# Fitting an antibody to a Klebsiella Fur family regulator

A surface that mixes positive charges, negative charges and exposed nonpolar groups poses a chemical problem: a binder must cover the nonpolar patches while compensating each charge it separates from water. This site on a Fur family transcriptional regulator from Klebsiella pneumoniae is such a surface, and the binder is an antibody Fv. All structures here are computed, and every verdict on binding comes from a prediction about the interface rather than a measurement.

Target: MIESKKIRISPLRERVYNFVSHAKEKGPSAYQILELMKKYNPNAKPATVYRSLDYLQQAGIIVKIECCSKFIKKNNLSSDV

Starting design: VH: QVQLQQSGAELSKPGASVKMSCKASGYTSTNYLMHWIKQRPGQGLEWIGYIYPEDGHTEYNQNFKDKATLTADKSSSTAYMELSSLTSEDSAVYYCARDSDAIDYWGQGTTLTVSS VL: DIQLTQSPSSLAVSAGDNVTMSCKSSQSVYDSEEGHDFLAWYQQKPGQSPKLLIYWADTRFSGVPDRFTGSGSGTDFTLTISRVQVEDLAIYYCHQSDDLSTFGGGTKLEIK

In silico complex, binder last:
Amino acid sequence: MIESKKIRISPLRERVYNFVSHAKEKGPSAYQILELMKKYNPNAKPATVYRSLDYLQQAGIIVKIECCSKFIKKNNLSSDV
Amino acid sequence: QVQLQQSGAELSKPGASVKMSCKASGYTSTNYLMHWIKQRPGQGLEWIGYIYPEDGHTEYNQNFKDKATLTADKSSSTAYMELSSLTSEDSAVYYCARDSDAIDYWGQGTTLTVSS
Amino acid sequence: DIQLTQSPSSLAVSAGDNVTMSCKSSQSVYDSEEGHDFLAWYQQKPGQSPKLLIYWADTRFSGVPDRFTGSGSGTDFTLTISRVQVEDLAIYYCHQSDDLSTFGGGTKLEIK
Repeated sequence: MIESKKIRISPLRERVYNFVSHAKEKGPSAYQILELMKKYNPNAKPATVYRSLDYLQQAGIIVKIECCSKFIKKNNLSSDV
Repeated sequence: QVQLQQSGAELSKPGASVKMSCKASGYTSTNYLMHWIKQRPGQGLEWIGYIYPEDGHTEYNQNFKDKATLTADKSSSTAYMELSSLTSEDSAVYYCARDSDAIDYWGQGTTLTVSS
Repeated sequence: DIQLTQSPSSLAVSAGDNVTMSCKSSQSVYDSEEGHDFLAWYQQKPGQSPKLLIYWADTRFSGVPDRFTGSGSGTDFTLTISRVQVEDLAIYYCHQSDDLSTFGGGTKLEIK
């Protein structure tokens, strides 16, 4: 097994990432992610969603589009080969 | 480095309101929750609530819902707390603090004195 | 409401001693979706703001000496300070954030 420093994403963080990564075009806002989370778990806590977005941004996996307060996966911004 | 600079000490009368500030630097403040915590002289820490500055979402301790109002100004990286209908029980040090995986950095505190 | 009960409320020890203090929660603070116990420990020295020592029950915050150790799970948690030093004089608070946030009442550590 190859382990990297960026390795362990909790089930909750993975679910937040999946919402962001499967969005087309603009990506979701934090509010939209919370509403989606509540559909899977009505007891979803706002703080856990916000902490997940914080983690994913710090890890460089998603970025925030400042004009719209939306989140997209990082490779949607890159034209890297 | 992360720094939270809080506004200066306040002296107020019963029944008044006060608004204190917490200016964030050294990180992108809209990416993190900001908590507010009360500590009366010689007493423990009491959580007031948090705000997510990006969208203005707040959550409050039930005991503070009619006492505290949290707001944030994204352009100045500054969070605010307003306390209303002051009584002597509101005399305390008030901290702002950043949440990452836990509350990791605290401001220096703002001392509020409510005197008759 | 999740209540945190800390014990003892105070203790006094000699420099070089090992000390242990307890934090018990009224409900589990484990979140299976996050895979962590949302229990943290803070140190507040006289006249200072609190500082984070431990989060997720047992993870030391950056720059915290190895002599601070967190342990426990679910509802029962322990902070251990090995070879206590004079500068460890402080009040220690536990904190949960699995639900709305709560602090324990604190344990005051004095050094003889």

The prefixes H: and L: mark the antibody's heavy and light chains, and unprefixed residues belong to the target. Numbering is sequential along each chain. Each candidate is made from, and compared with, the incumbent, the best design so far.

## The heavy-chain loops

What happens with aspartate in place of H:Glu54 and glutamate in place of H:Ser100? H:Glu54 forms a salt bridge with Lys64 and a hydrogen bond with Ser69, close to Glu66. H:Ser100 hydrogen-bonds to the target's Asp54.

Prediction: The candidate ranks lower and is dropped. H:Asp54 keeps the same partners, while H:Glu100 bonds to Gln58 but brings negative charge near the target's Asp54. Repulsion is a plausible cause, though neither substitution is isolated.

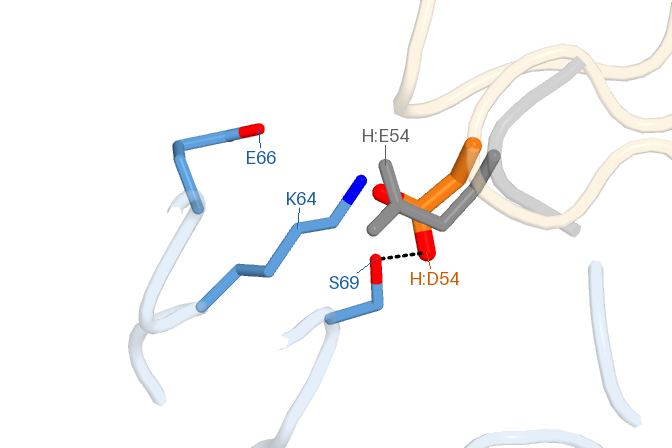
Aspartate in place of H:Glu54 near Lys64, Glu66 and Ser69, with the old side chain gray, the new one orange and target residues blue. Each close-up shows one of several predicted models, with close polar atoms joined by dashes; a bond that most other predictions lack is treated as absent in the text.

What about glutamine in place of H:Tyr52 and isoleucine in place of H:Asp101? The tyrosine rests against the target's Tyr50, and the aspartate pairs with Arg13.

Prediction: This is expected to be a far weaker binder, so the incumbent stays. No reliable bound arrangement emerges, leaving either lost contact a possible cause.

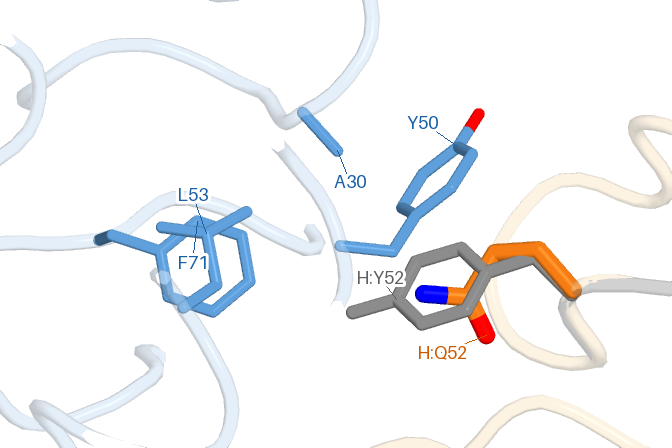
Glutamine in place of H:Tyr52, overlaid on the incumbent's pose near target Ala30, Tyr50, Leu53 and Phe71.

How does isoleucine fare in place of H:Asp55, which hydrogen-bonds to the target's Tyr50?

Prediction: It ranks higher and becomes the incumbent. Isoleucine nestles against Ala30, Tyr31 and Tyr50, while H:His57 gains a hydrogen bond to Tyr50. The benefit probably comes from covering a nonpolar patch while that tyrosine retains a polar partner.

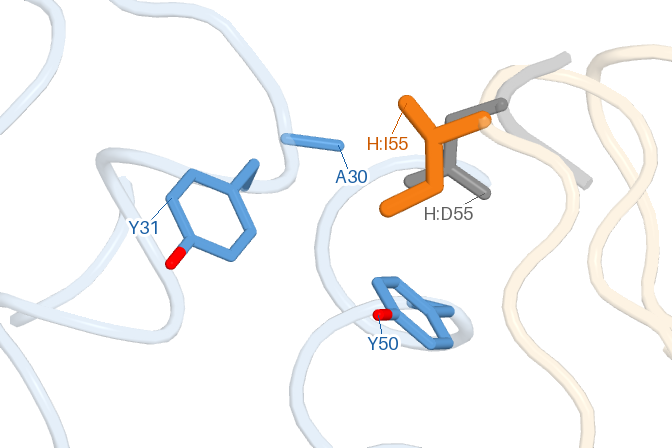
Isoleucine in place of H:Asp55, with target Ala30, Tyr31 and Tyr50.

What follows from aspartate in place of H:Asn31, a hydrogen-bond partner of Gln57 and Lys64?

Prediction: The rank is about the same, and the substitution is not kept. A salt bridge to Lys64 replaces the hydrogen bonds, apparently an even trade.

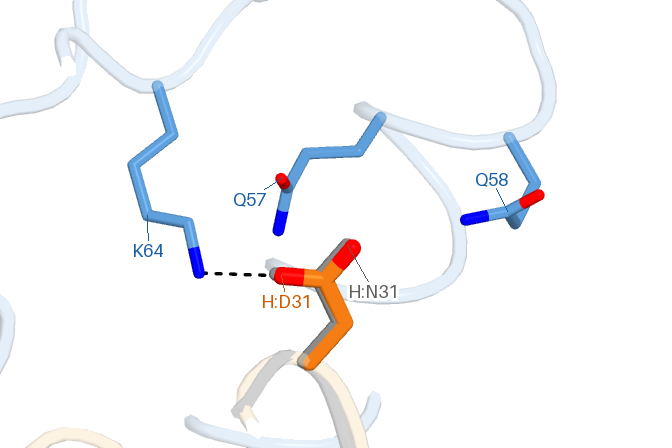
Aspartate in place of H:Asn31, with Gln57, Gln58 and Lys64.

## CDR-L1 and CDR-H2

What does glutamate do in place of L:Gly35, which has no steady contact with the target?

Prediction: The substitution is predicted to be advantageous and is carried forward. Glutamate lies against Pro11 without forming a salt bridge, so added surface contact may be what helps.

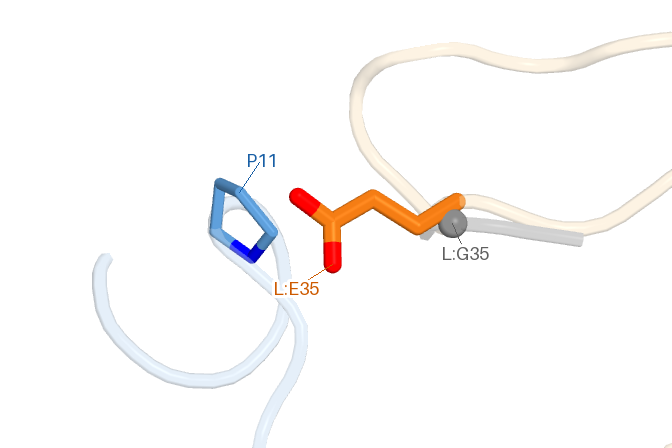
Glutamate in place of L:Gly35, beside Pro11.

How does methionine serve in place of H:Tyr52, the ring that meets the target's Tyr50?

Prediction: It ranks far worse and is discarded. The complex cannot be modelled with confidence, but this lone substitution suggests that a flexible nonpolar chain cannot stand in for tyrosine.

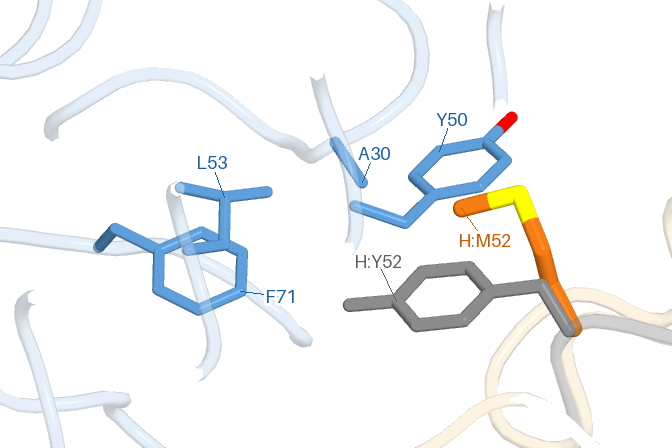
Methionine in place of H:Tyr52, overlaid on the incumbent's pose near target Ala30, Tyr50, Leu53 and Phe71.

What comes of glycine in place of H:Ile55 and aspartate in place of L:Glu33? The isoleucine covers Ala30, Tyr31 and Tyr50. The glutamate pairs with Arg15 and lies against Leu12, their backbones hydrogen-bonded.

Prediction: The pair ranks lower and is set aside. L:Asp33 preserves those contacts and adds a hydrogen bond to Asn41, but glycine leaves the nonpolar patch. Bonds from H:Tyr32 and H:Ser100 to Asp54, and from the L:Asp98 backbone to Arg51, also disappear. Losing isoleucine seems the likelier cause, though this is not tested alone.

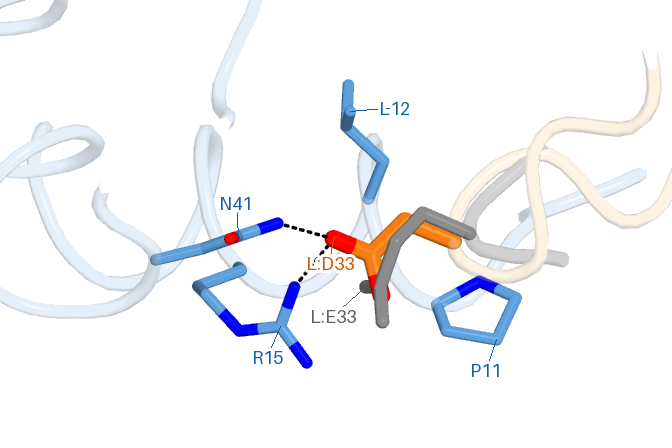
Aspartate in place of L:Glu33, with Pro11, Leu12, Arg15 and Asn41.

What is the effect of glutamine in place of L:His36, which makes no lasting target contact?

Prediction: It is predicted to be tolerated, with no clear gain, and the incumbent stands. Glutamine only grazes Arg8, probably too lightly to matter.

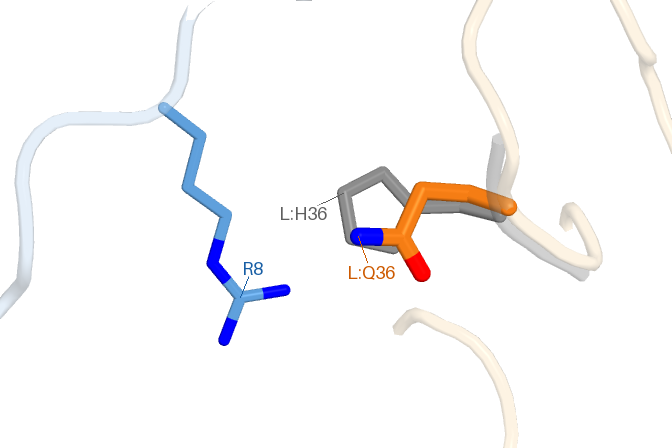
Glutamine in place of L:His36, near Arg8.

## Around Lys64 and the target's Asp54

What happens with aspartate in place of both H:Asn31 and H:Glu54? The asparagine bonds to Gln57 and Lys64. The glutamate leans on Lys64, pairs with its charge and bonds to Ser69.

Prediction: This candidate is expected to be a stronger binder and takes over. Both aspartates form salt bridges with Lys64, and the Ser69 bond persists. Surrounding the lysine with short acids may help. H:Asp31 alone makes little difference in an earlier design, so the gain could reflect H:Asp54 or the combination.

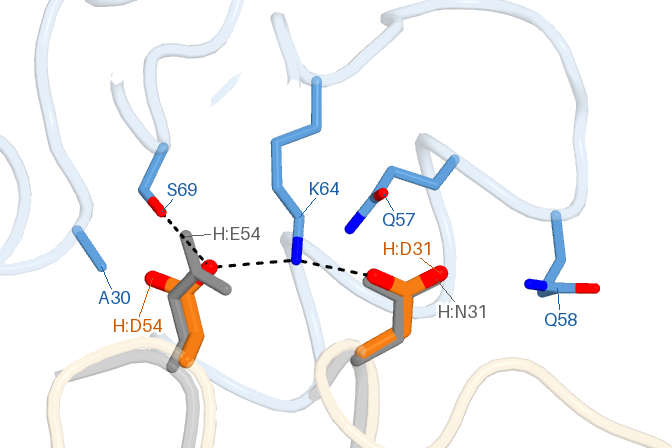
Aspartates in place of H:Asn31 and H:Glu54, with Ala30, Gln57, Gln58, Lys64 and Ser69.

How about asparagine in place of H:Thr28 and serine in place of H:Tyr32? The threonine has no regular target partner, while the tyrosine lies against and hydrogen-bonds to the target's Asp54 and Gln58.

Prediction: Together they rank better, and both are kept. H:Asn28 hydrogen-bonds to Glu66, and H:Ser32 maintains the bond to Asp54 with less bulk. Either the new bond or an easier fit could be responsible.

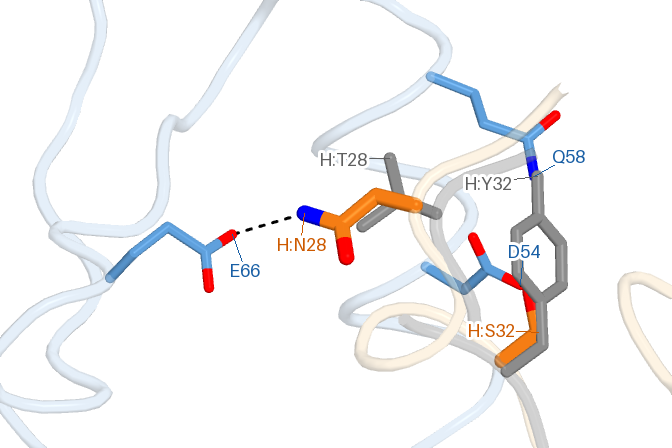
Serine in place of H:Tyr32 and asparagine in place of H:Thr28, with target Asp54, Gln58 and Glu66.

What does glutamine bring in place of H:Ser100, now hydrogen-bonded to the target's Asp54 and Gln58?

Prediction: The candidate ranks about level, so serine stays. Glutamine touches Asp54 without those bonds, and links from L:Asp98 to Arg51 and L:Asp99 to Ala47 vanish. The contacts do not explain why this costs so little.

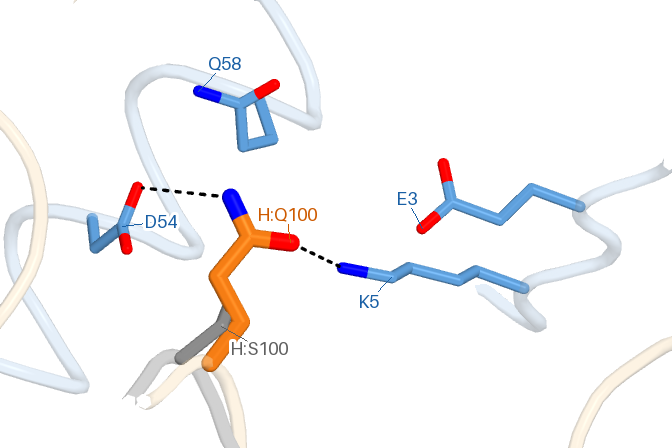
Glutamine in place of H:Ser100, with target Glu3, Lys5, Asp54 and Gln58.

## The aromatic patch and its polar surroundings

What results from isoleucine in place of H:Tyr52 and aspartate in place of L:Glu34? The tyrosine contacts the target's Tyr50. The glutamate bonds to Ser10, touches Leu12 and pairs with Arg13.

Prediction: The pair is predicted to be severely damaging and is rejected. Isoleucine meets Pro46, Ala47 and Tyr50, but its neighbours rearrange: H:Leu33 loses Tyr50 while H:Asp54 gains it. L:Asp34 keeps Ser10 and Leu12 but loses the salt bridge. The methionine result casts suspicion on removing the ring, although the shorter acid may contribute.

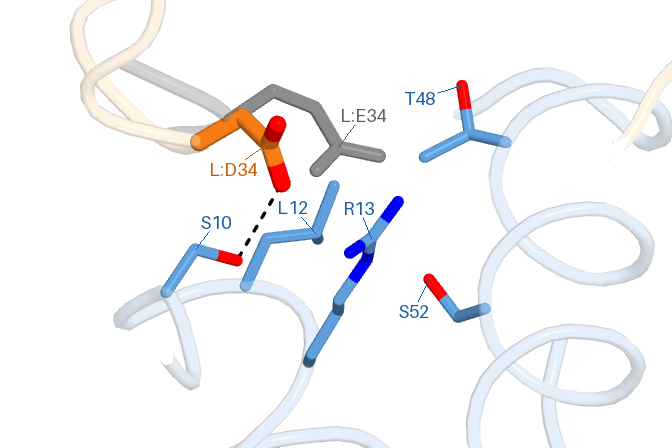
Aspartate in place of L:Glu34, with Ser10, Leu12, Arg13, Thr48 and Ser52.

How does the design respond to tyrosine in place of H:Asp54 and arginine in place of H:Ser100? The aspartate pairs with Lys64, and the serine bonds to the target's Asp54 and Gln58.

Prediction: A weaker binder is expected, and neither substitution is kept. Tyrosine contacts Lys64, Ser69 and Phe71 and bonds to the backbone of Ile65 and Lys70, while arginine forms a salt bridge with Asp54. However, the replaced aspartate's salt bridge goes, as do bonds from H:Asn28 to Glu66 and from the H:Thr30 backbone to Lys64. The added bulk may disturb more than it contributes.

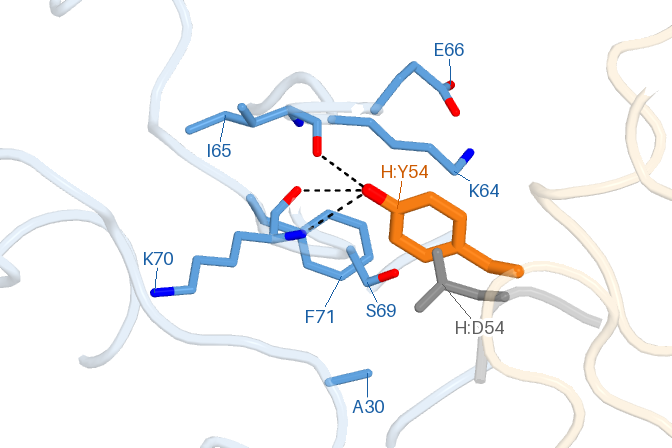
Tyrosine in place of H:Asp54, with Lys64, Ile65, Glu66, Ser69, Lys70 and Phe71.

What about glycine in place of H:Ser32, which hydrogen-bonds to the target's Asp54?

Prediction: It ranks worse, so serine remains. Glycine makes no stable contact. Both tyrosine and serine bond to Asp54, suggesting that this bond matters, though glycine may also loosen the loop.

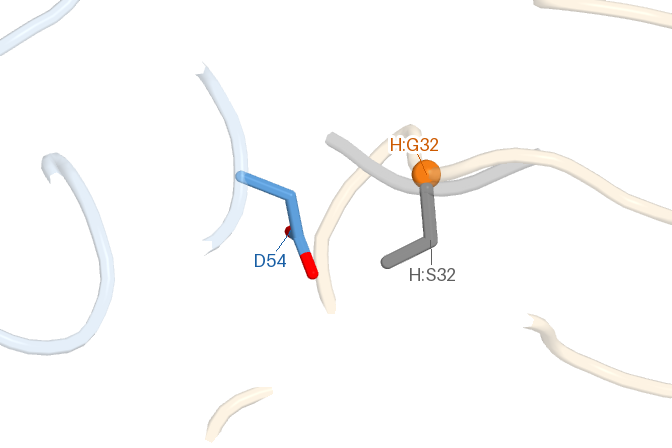
Glycine in place of H:Ser32, beside target Asp54.

How does threonine fare in place of H:Asp101, a salt-bridge partner of Arg13?

Prediction: The rank hardly moves, and the incumbent is retained. Threonine gives up the bridge and merely brushes Arg51. Perhaps L:Glu34, which also pairs with Arg13, is sufficient.

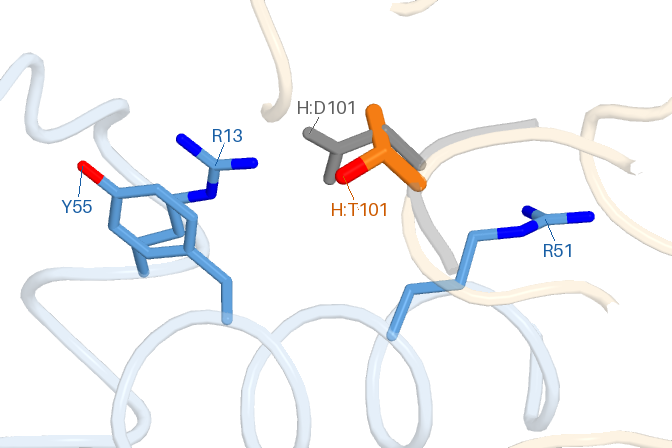
Threonine in place of H:Asp101, with Arg13, Arg51 and Tyr55.

What follows from methionine in place of L:Glu35 and glutamate in place of L:Phe38? L:Glu35 rests on Pro11, and L:Phe38 has only glancing contact with Arg51.

Prediction: The pair is predicted to be tolerated, ranking about the same, and is not adopted. Methionine still covers Pro11, consistent with contact mattering more than charge there. L:Glu38 finds no steady partner, and the backbones of L:Ser97 and L:Asp98 lose their bonds to Arg51, so opposing effects could be cancelling.

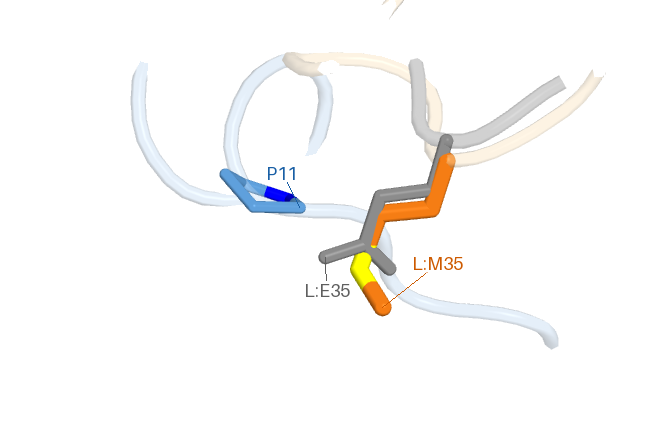
Methionine in place of L:Glu35, beside Pro11.

## The whole interface

The best design overall: VH: QVQLQQSGAELSKPGASVKMSCKASGYNSTDSLMHWIKQRPGQGLEWIGYIYPDIGHTEYNQNFKDKATLTADKSSSTAYMELSSLTSEDSAVYYCARDSDAIDYWGQGTTLTVSS VL: DIQLTQSPSSLAVSAGDNVTMSCKSSQSVYDSEEEHDFLAWYQQKPGQSPKLLIYWADTRFSGVPDRFTGSGSGTDFTLTISRVQVEDLAIYYCHQSDDLSTFGGGTKLEIK

It carries H:Asn28, H:Asp31, H:Ser32, H:Asp54, H:Ile55 and L:Glu35. It ranks far better than the starting design, and its interface is predicted with confidence.

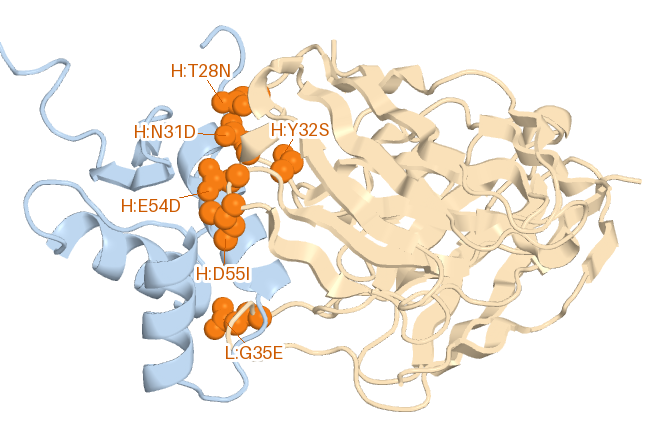
The final complex, with the target pale blue, the binder pale orange and side chains that differ from the start as orange spheres.

The predictions favor a nonpolar cluster around the target's Tyr50, with tyrosine at H:52 and isoleucine at H:55. Beside it, they favor short acids at H:31 and H:54 together facing Lys64, and a hydrogen-bonding side chain at H:32 facing the target's Asp54. Serine serves there in combination with H:Asn28, which reaches Glu66. On the light chain, they favor a side chain at L:35 that reaches Pro11, while the best design retains glutamates at L:33 and L:34 opposite Arg15 and Arg13.

H:101 and L:36 appear more forgiving, and H:100 accepts neutral serine or glutamine. The predictions argue most strongly against replacing H:Tyr52, and also against glycine at H:32. Glycine at H:55, charge at H:100, a bulky ring at H:54 and a shorter acid at L:34 deserve caution too, although each appears only alongside another substitution.